# Side-chain replacements in a nanobody designed against a radical SAM protein

Target, a radical SAM protein from Candidatus Enterovibrio luxaltus (possibly a single domain of it): MEVKSLTLDKVQAMKEIGVTHPRFGLQTFNQEWRNNFNLTASIEQIKSASKILNDNFDYVSFDILYGMNGQSIEEMEIDLEQVISLNTSNIDIYPIDNVMT

Starting binder, a 126-residue nanobody: QVQLQESGGGLVQAGGSLRLSCAASERIDSFNSMGWFRQGPGKEREFAAAIIFALDFAYYADSVKGRFTISRDNDKNTVYLQMNSLKPDDTAVYYCAAHESEGVTLSLRPGLYDYWGQGTQVTVSS

Folding the sequences together gives this model.
Amino acid sequence: MEVKSLTLDKVQAMKEIGVTHPRFGLQTFNQEWRNNFNLTASIEQIKSASKILNDNFDYVSFDILYGMNGQSIEEMEIDLEQVISLNTSNIDIYPIDNVMT
Amino acid sequence: QVQLQESGGGLVQAGGSLRLSCAASERIDSFNSMGWFRQGPGKEREFAAAIIFALDFAYYADSVKGRFTISRDNDKNTVYLQMNSLKPDDTAVYYCAAHESEGVTLSLRPGLYDYWGQGTQVTVSS
Repeated sequence: MEVKSLTLDKVQAMKEIGVTHPRFGLQTFNQEWRNNFNLTASIEQIKSASKILNDNFDYVSFDILYGMNGQSIEEMEIDLEQVISLNTSNIDIYPIDNVMT
Repeated sequence: QVQLQESGGGLVQAGGSLRLSCAASERIDSFNSMGWFRQGPGKEREFAAAIIFALDFAYYADSVKGRFTISRDNDKNTVYLQMNSLKPDDTAVYYCAAHESEGVTLSLRPGLYDYWGQGTQVTVSS
């Protein structure tokens, strides 16, 4: 599920059906890569969603991609540092080759 | 079966340094990550630092970033936490933890870690 589709009504519905470990695709904080992947949620929407999720679930997971063609190690580490700042429970980290197969 | 043994805790004055060690009974590069959590008086166990072995990526809680450094020695199956510029607020029991995962993950919560040491007390006096 992408964070831009997250609303308070959806969060409440998820809790009512017993969701305890929501997982969301985030992929990257780098705006150029977000544009290239057609990821339309803004960085501000991601931060707002993470706050709502952290307030409503004990266990939240985001996905981060790495190994995009032309991505430096430093760019990857910046993405990891930014997702850590969201203070969610878990971040799954995927190489792009596994995603693009 | 996995056993983690911390050492290096003690009493130190503010501004001082300590190095914690965590020896594992198995090869550390077989885990996704190892790290350190701490529990201060009257507080919940909180994340301090960890290293993801596959990425050779160390990450830190904001409260310790720039003062603490996590490192590893695969030959000794040991992870270290170098703690510099210690403050009274760093007083806590420090726990070593290891996380197994089939994929590469970054985990910030104690409930996501599978193996734990017994803890070592660090006390920072003013």

The site comprised a target helix bearing Glu77, Leu80, Glu81 and Ile84, a loop from Asn87 to Ser89, and the following strand from Asn90 to Tyr94, with Arg23, Asp58, Tyr59 and Tyr66 nearby. The binder's CDR3 ran along the loop and strand, forming backbone hydrogen bonds through Val104, Leu106 and Leu108, while CDR2 faced the helix. Numbering is sequential along each chain and follows no antibody scheme.

Binding was never measured; all structures and outcomes came from computational prediction. Every replacement was made in the binder, and each mutant was compared with the template, the best design up to that point.

Mutant 1. F57W/L108I/R109K altered CDR2 and CDR3. Phe57 had rested on target Glu77, Leu80 and Ile84; Leu108 and Arg109 had both contacted target Asn87 and Ser89. The mutant ranked far worse. No reliable binding mode was predicted, so the effect of a larger ring could not be separated from those of the CDR3 replacements.

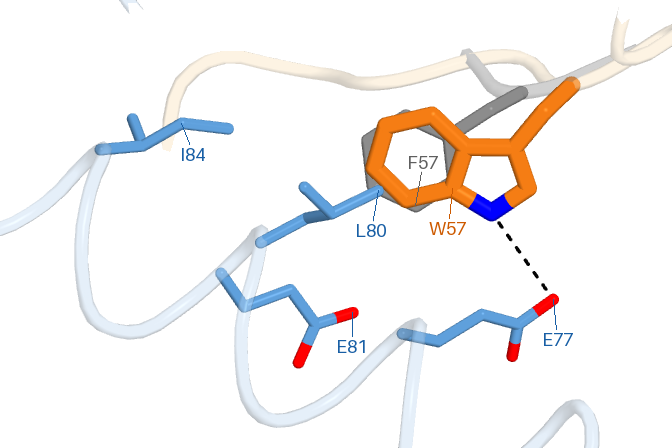
F57W beside target Glu77, Leu80, Glu81 and Ile84, with the old side chain gray, the new one orange and target residues blue. In every panel, a dashed line is a polar contact in that particular model; the text goes by what most predictions agree on, which may be fewer bonds.

Mutant 2. L106I replaced a CDR3 leucine that lay against target Ile84 and Ile91 and shared a backbone hydrogen bond with Ile91. It was superior by the score and became the template. Ile106 preserved those contacts and also reached target Leu80 and Ile93, while binder Thr105 gained a hydrogen bond to target Asp92. Isoleucine probably fitted the hydrophobic patch between helix and strand more closely, and its β-branching suits an extended backbone.

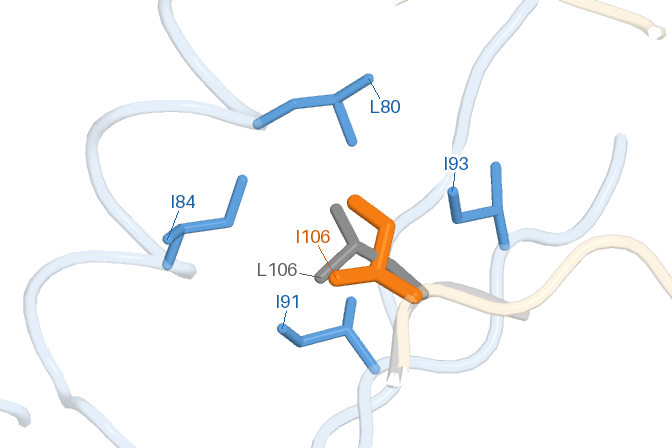
L106I with target Leu80, Ile84, Ile91 and Ile93.

Mutant 3. In L55F/F57Y/T105N, the outgoing Leu55 had touched target Ile93, Phe57 had covered the helix, and Thr105 had hydrogen-bonded to target Asp92. The ranking was essentially unchanged, and the template was kept. Phe55 added contacts with target Tyr66 and Met76, but Tyr57 touched only Glu77 and Leu80, and Asn105 met Asp92 without the hydrogen bond. Gains and losses may have cancelled.

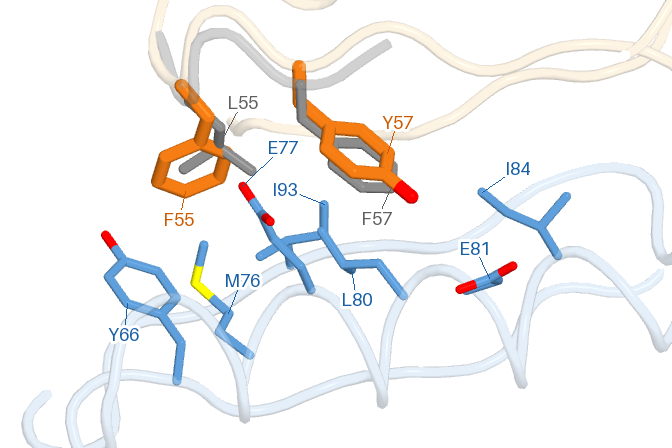
F57Y and L55F near target Tyr66, Met76, Glu77, Leu80, Glu81, Ile84 and Ile93.

Mutant 4. L112K put a charged side chain in place of a CDR3 leucine that sat against target Tyr59 and Ser89. The result was a predicted loss. Lys112 left both residues and lay against target Asn90, forming no salt bridge. The target's tyrosine ring was probably better served by a nonpolar neighbor.

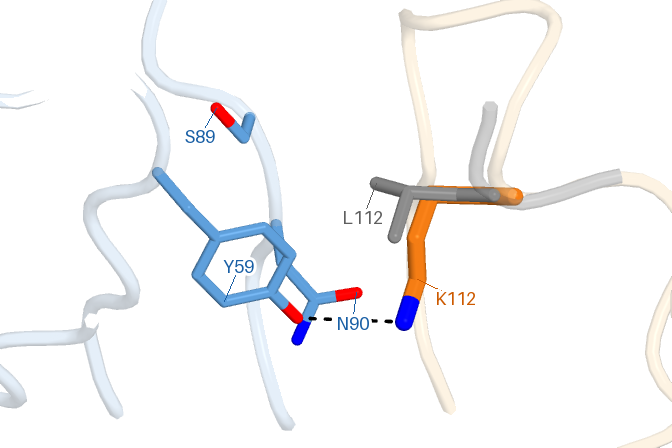
L112K with target Tyr59, Ser89 and Asn90.

Mutant 5. S107D/L108T/R109L changed consecutive CDR3 residues that had hydrogen-bonded to target Asn90, the Ser89 backbone and the Asn87 backbone, respectively. It was far inferior by the score. Asp107 still bonded to Asn90, and Thr108 added bonds to the backbone of target Thr88 and Ser89, but Leu109 gave up Asn87 and lay against target Tyr59 and Ser89. The new polar contacts apparently did not make up for removing the leucine at 108, the arginine at 109, or both.

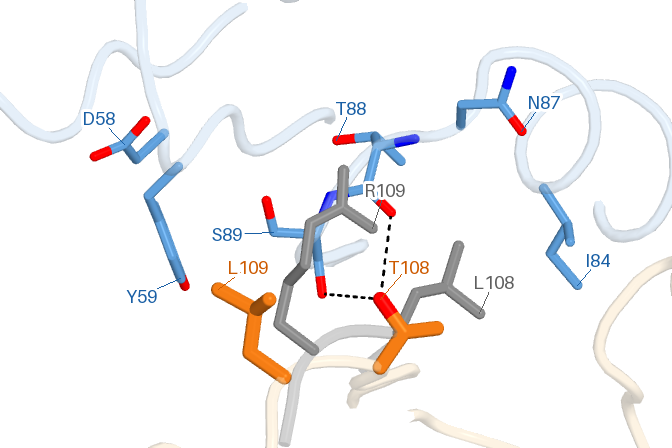
R109L and L108T near target Asp58, Tyr59, Ile84, Asn87, Thr88 and Ser89.

Mutant 6. I52V/F57Y/G111R involved Ile52, which had no persistent target contact, Phe57 on the helix, and Gly111, which only grazed target Tyr59. This mutant ranked better, and all three replacements passed into the template. Val52 remained out of contact, Tyr57 covered target Glu77, Leu80 and Ile84, and Arg111 hydrogen-bonded to the backbone of target Asp58. That bond was a plausible contributor, although the combination did not isolate it.

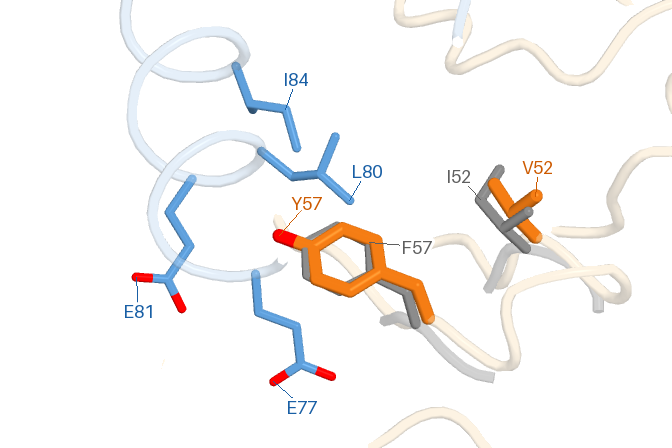
F57Y and I52V, shown with target Glu77, Leu80, Glu81 and Ile84.

Mutant 7. Y57F removed the hydroxyl from the ring lying on target Glu77, Leu80 and Ile84. The mutant ranked level with the template and was not adopted. Phe57 kept those contacts and added Glu81. The hydroxyl therefore seemed dispensable, and was unlikely to explain the gain in mutant 6.

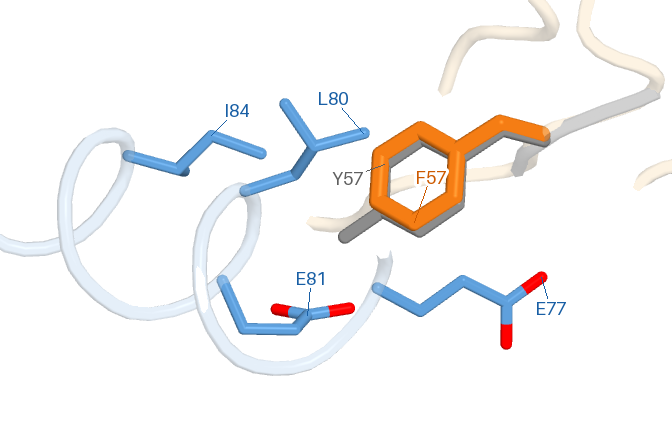
Y57F with target Glu77, Leu80, Glu81 and Ile84.

Mutant 8. L108I exchanged the leucine whose backbone paired with target Ser89 for its isomer. A large predicted loss followed. Ile108 retained the backbone bond and pressed against target Thr88 and Ser89. Meanwhile, binder Arg109 lost a hydrogen bond to target Asn87, Arg111 lost its bond to Asp58, and Leu112 left Ser89. The altered side-chain shape may have displaced the rest of CDR3. The same exchange that helped at 106 was thus costly two residues away.

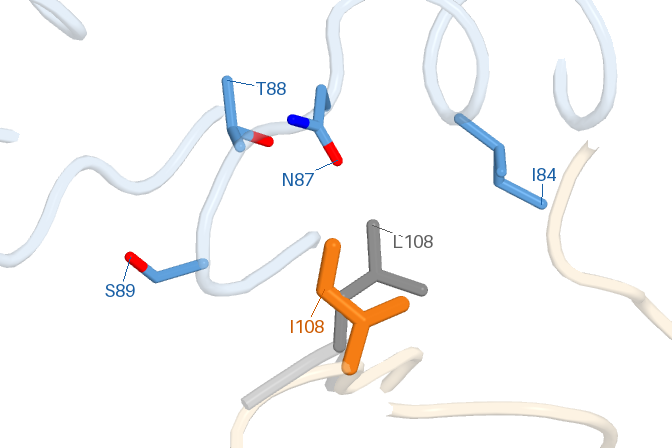
L108I with target Ile84, Asn87, Thr88 and Ser89.

Mutant 9. Y57F/H99E/R111G affected Tyr57 on the helix, His99, which had no regular target contact, and Arg111, bonded to the target Asp58 backbone. No appreciable change was predicted, and the template stood. Phe57 again reached target Glu81, Glu99 made no stable contact, and Gly111 lost the Asp58 bond. Binder Thr105 gained hydrogen bonds to target Ile91 and Asp92, while Ser107 and Arg109 lost bonds to Asn90 and Asn87. The Arg111 bond was apparently not essential, which left the gain in mutant 6 without a clear cause.

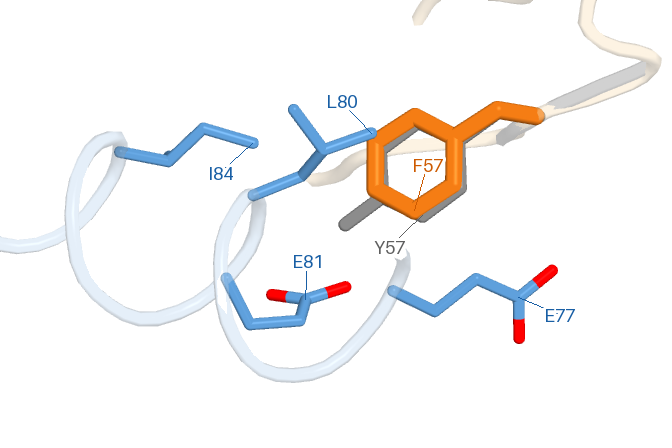
Y57F beside target Glu77, Leu80, Glu81 and Ile84.

Mutant 10. Y57S substituted a small polar side chain for the ring covering target Glu77, Leu80 and Ile84. It ranked far below the template. Ser57 had no lasting contact with the target, and new contacts from binder Tyr59 to Leu80 and binder Leu108 to Ile84 did not compensate. Together with mutant 7, this suggested that the ring's coverage of the nonpolar helix face was what mattered.

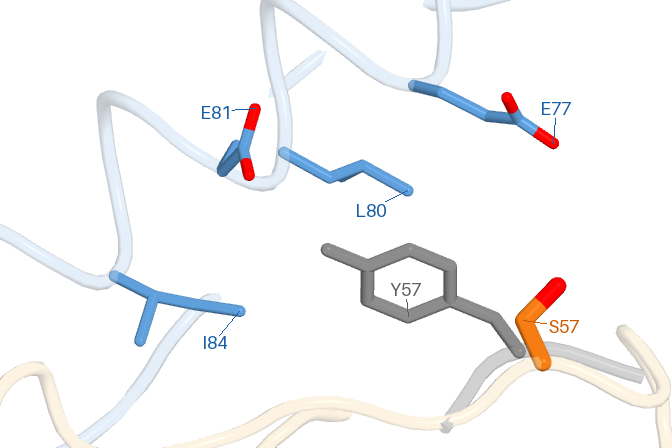
Y57S with target Glu77, Leu80, Glu81 and Ile84.

Mutant 11. S33E/Y57F/G103R combined replacement of Tyr57, on the helix, with replacements at Ser33 in CDR1 and Gly103 in CDR3, neither in regular contact with the target. The outcome was a predicted gain, and this mutant became the template. Arg103 formed a salt bridge with target Asp92, although it also approached the like charge of target Arg23. Phe57 regained Glu81, and Glu33 stayed off the interface. Since Y57F alone had been neutral, the gain presumably involved one or both charged residues.

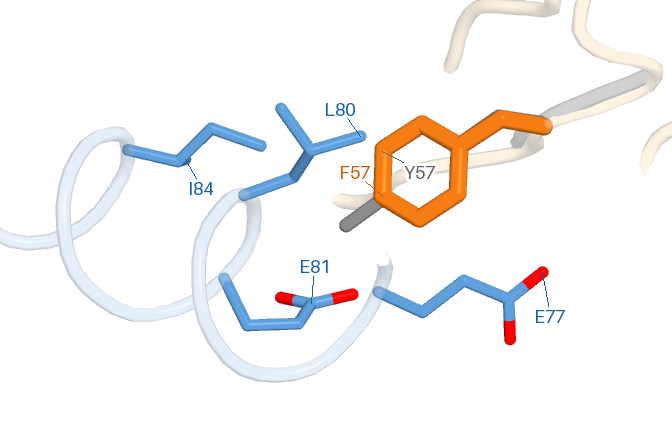
Y57F near target Glu77, Leu80, Glu81 and Ile84.

Mutant 12. I106V/R111N/L112F replaced Ile106, which touched target Ile84, Ile91 and Ile93; Arg111, which engaged Asp58; and Leu112, which lay on target Tyr59 and Ser89. By the score it was much inferior. The shorter Val106 no longer reached Ile93, Asn111 moved from Asp58 to target Tyr59, and Phe112 added Asn90. Binder Arg109 also lost a hydrogen bond to Asn87. Poorer filling of the hydrophobic patch was one possible cause among these.

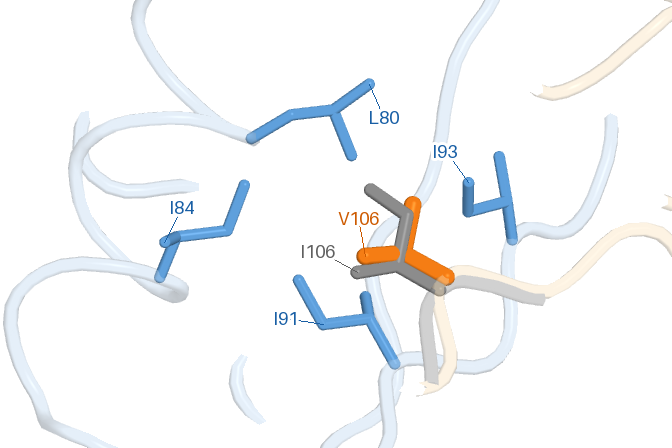
I106V with target Leu80, Ile84, Ile91 and Ile93.

Mutant 13. F31L changed a CDR1 residue that made no persistent contact with the target. The effect on ranking was negligible, and Phe31 was retained. Leu31 was likewise out of contact, consistent with a position that contributed little to the interface.

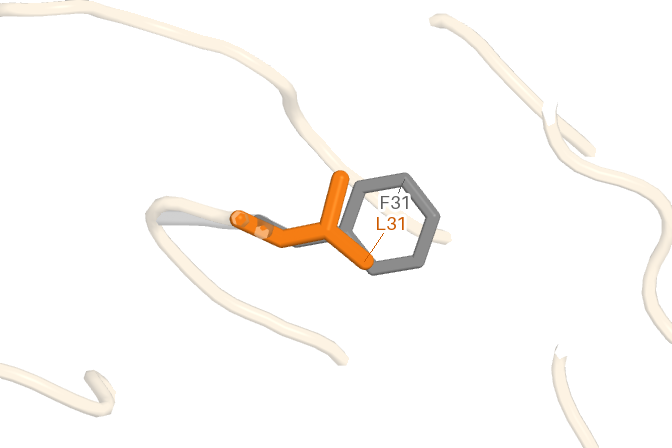
F31L, with no target residue close enough to be drawn.

Mutant 14. L55A/F57L/L108V shortened Leu55, which had contacted target Tyr66 and Ile93; Phe57, on the helix; and Leu108, which had touched target Ile84 and paired with Ser89. The predicted loss was large. The binder could not be placed on the target with confidence. Removing nonpolar bulk from both loops at once probably left too little complementary surface, though no replacement could be singled out.

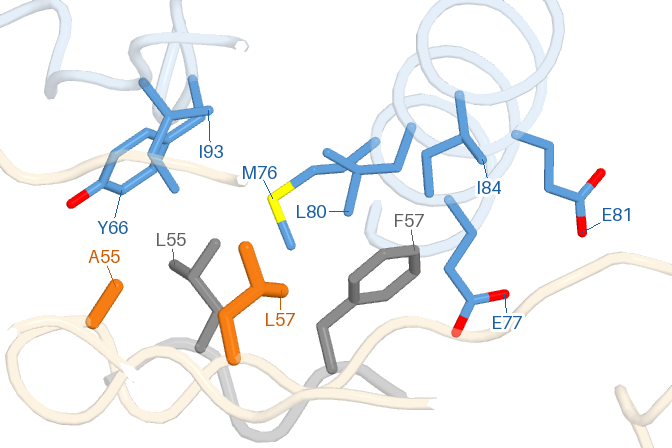
F57L and L55A near target Tyr66, Met76, Glu77, Leu80, Glu81, Ile84 and Ile93.

Mutant 15. R103G removed the arginine that paired with target Asp92 and lay close to target Arg23. The mutant was comparable to the template, which kept Arg103. Gly103 made no regular contact. Attraction to Asp92 may have been offset by repulsion from Arg23, and the salt bridge alone did not account for the gain in mutant 11.

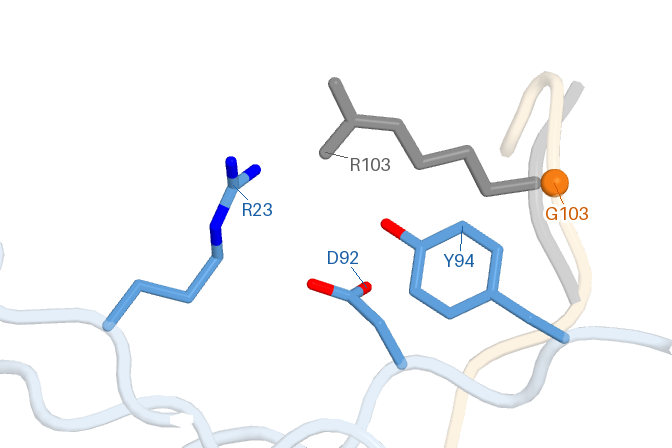
R103G with target Arg23, Asp92 and Tyr94.

Mutant 16. F57N/I106L/L108M replaced three residues that all touched target Ile84, with Phe57 also covering the rest of the helix face and Ile106 and Leu108 pairing with the target backbone. It ranked much worse, and no dependable complex emerged. Losing the ring at 57 and restoring leucine at 106 were both likely liabilities, given mutants 10 and 2; the effect of Met108 was unresolved.

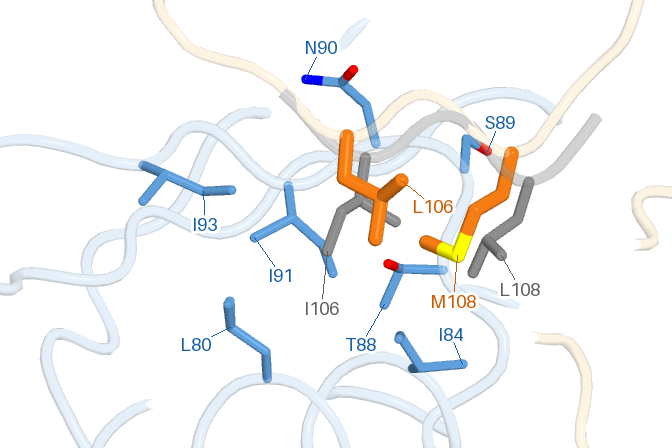
I106L and L108M near target Leu80, Ile84, Thr88, Ser89, Asn90, Ile91 and Ile93.

Mutant 17. E102P/R103G/I106R altered Glu102, which had no stable target contact; Arg103, paired with target Asp92; and Ile106, set among target Ile84, Ile91 and Ile93. The mutant was markedly inferior by the score, and its placement on the target was uncertain. R103G alone had been neutral, so the likely causes were a charge introduced into the hydrophobic patch, a proline constraining CDR3, or both.

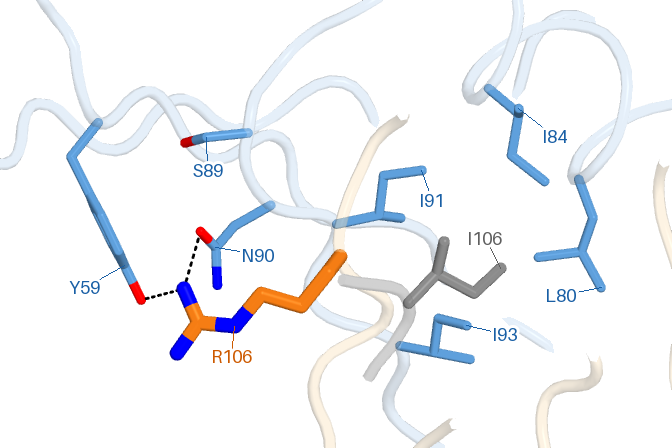
I106R with target Tyr59, Leu80, Ile84, Ser89, Asn90, Ile91 and Ile93.

Mutant 18. A58R/I106F/R111Y changed Ala58, at the fringe of target Glu81; Ile106, in the hydrophobic patch; and Arg111, bonded to the target Asp58 backbone. It ranked worse. Arg58 still only brushed Glu81, and Tyr111 kept the hydrogen bond. Phe106 retained the isoleucine's contacts and added target Leu80, while binder Leu55 lost target Tyr66. The larger ring may have crowded the patch, but the contacts did not clearly explain the loss.

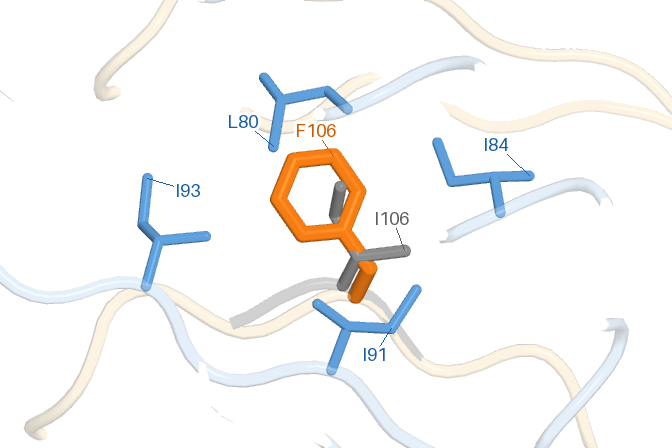
I106F with target Leu80, Ile84, Ile91 and Ile93.

Mutant 11 was the best design overall. It carried S33E/I52V/G103R/L106I/G111R, with position 57 back at phenylalanine, and ranked far better than the starting binder. Its interface was predicted with confidence and included a salt bridge from binder framework Lys65 to target Glu81.

Final binder: QVQLQESGGGLVQAGGSLRLSCAASERIDSFNEMGWFRQGPGKEREFAAAIVFALDFAYYADSVKGRFTISRDNDKNTVYLQMNSLKPDDTAVYYCAAHESERVTISLRPRLYDYWGQGTQVTVSS

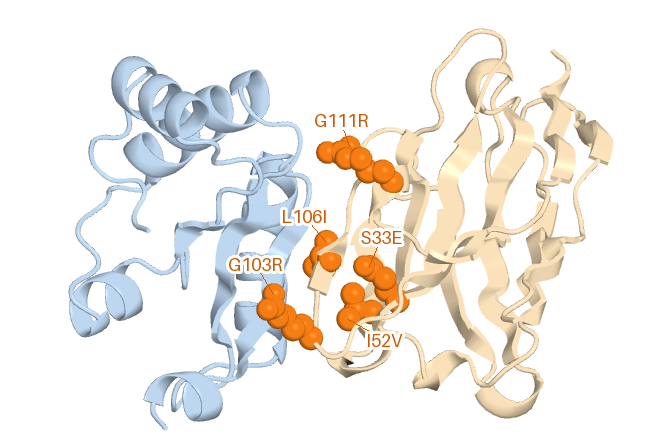
The final complex, with the target pale blue, the binder pale orange and side chains that differ from the start as orange spheres.

For this target, the predictions favored a CDR3 paired with the backbone of Ser89, Ile91 and Ile93, together with nonpolar coverage of Leu80, Ile84, Ile91 and Ile93. Three binder positions stood out. Position 57 was best served by phenylalanine or tyrosine on the helix. Position 106 favored isoleucine over leucine; valine, phenylalanine and arginine appeared only in combinations that ranked worse. Position 108 favored leucine: isoleucine alone caused a large predicted loss, and every other mutant altered there also ranked far worse.

Around this core, the predictions supported a nonpolar residue such as Leu112 against target Tyr59, and retention of Leu55 near target Ile93 and Arg109 at target Asn87, although the last two were tested only in combinations. Arginines at binder positions 103 and 111 supplied polar contacts, but neither was shown to be necessary. The replacements most clearly disfavored were a small polar residue at 57, isoleucine at 108 and lysine at 112.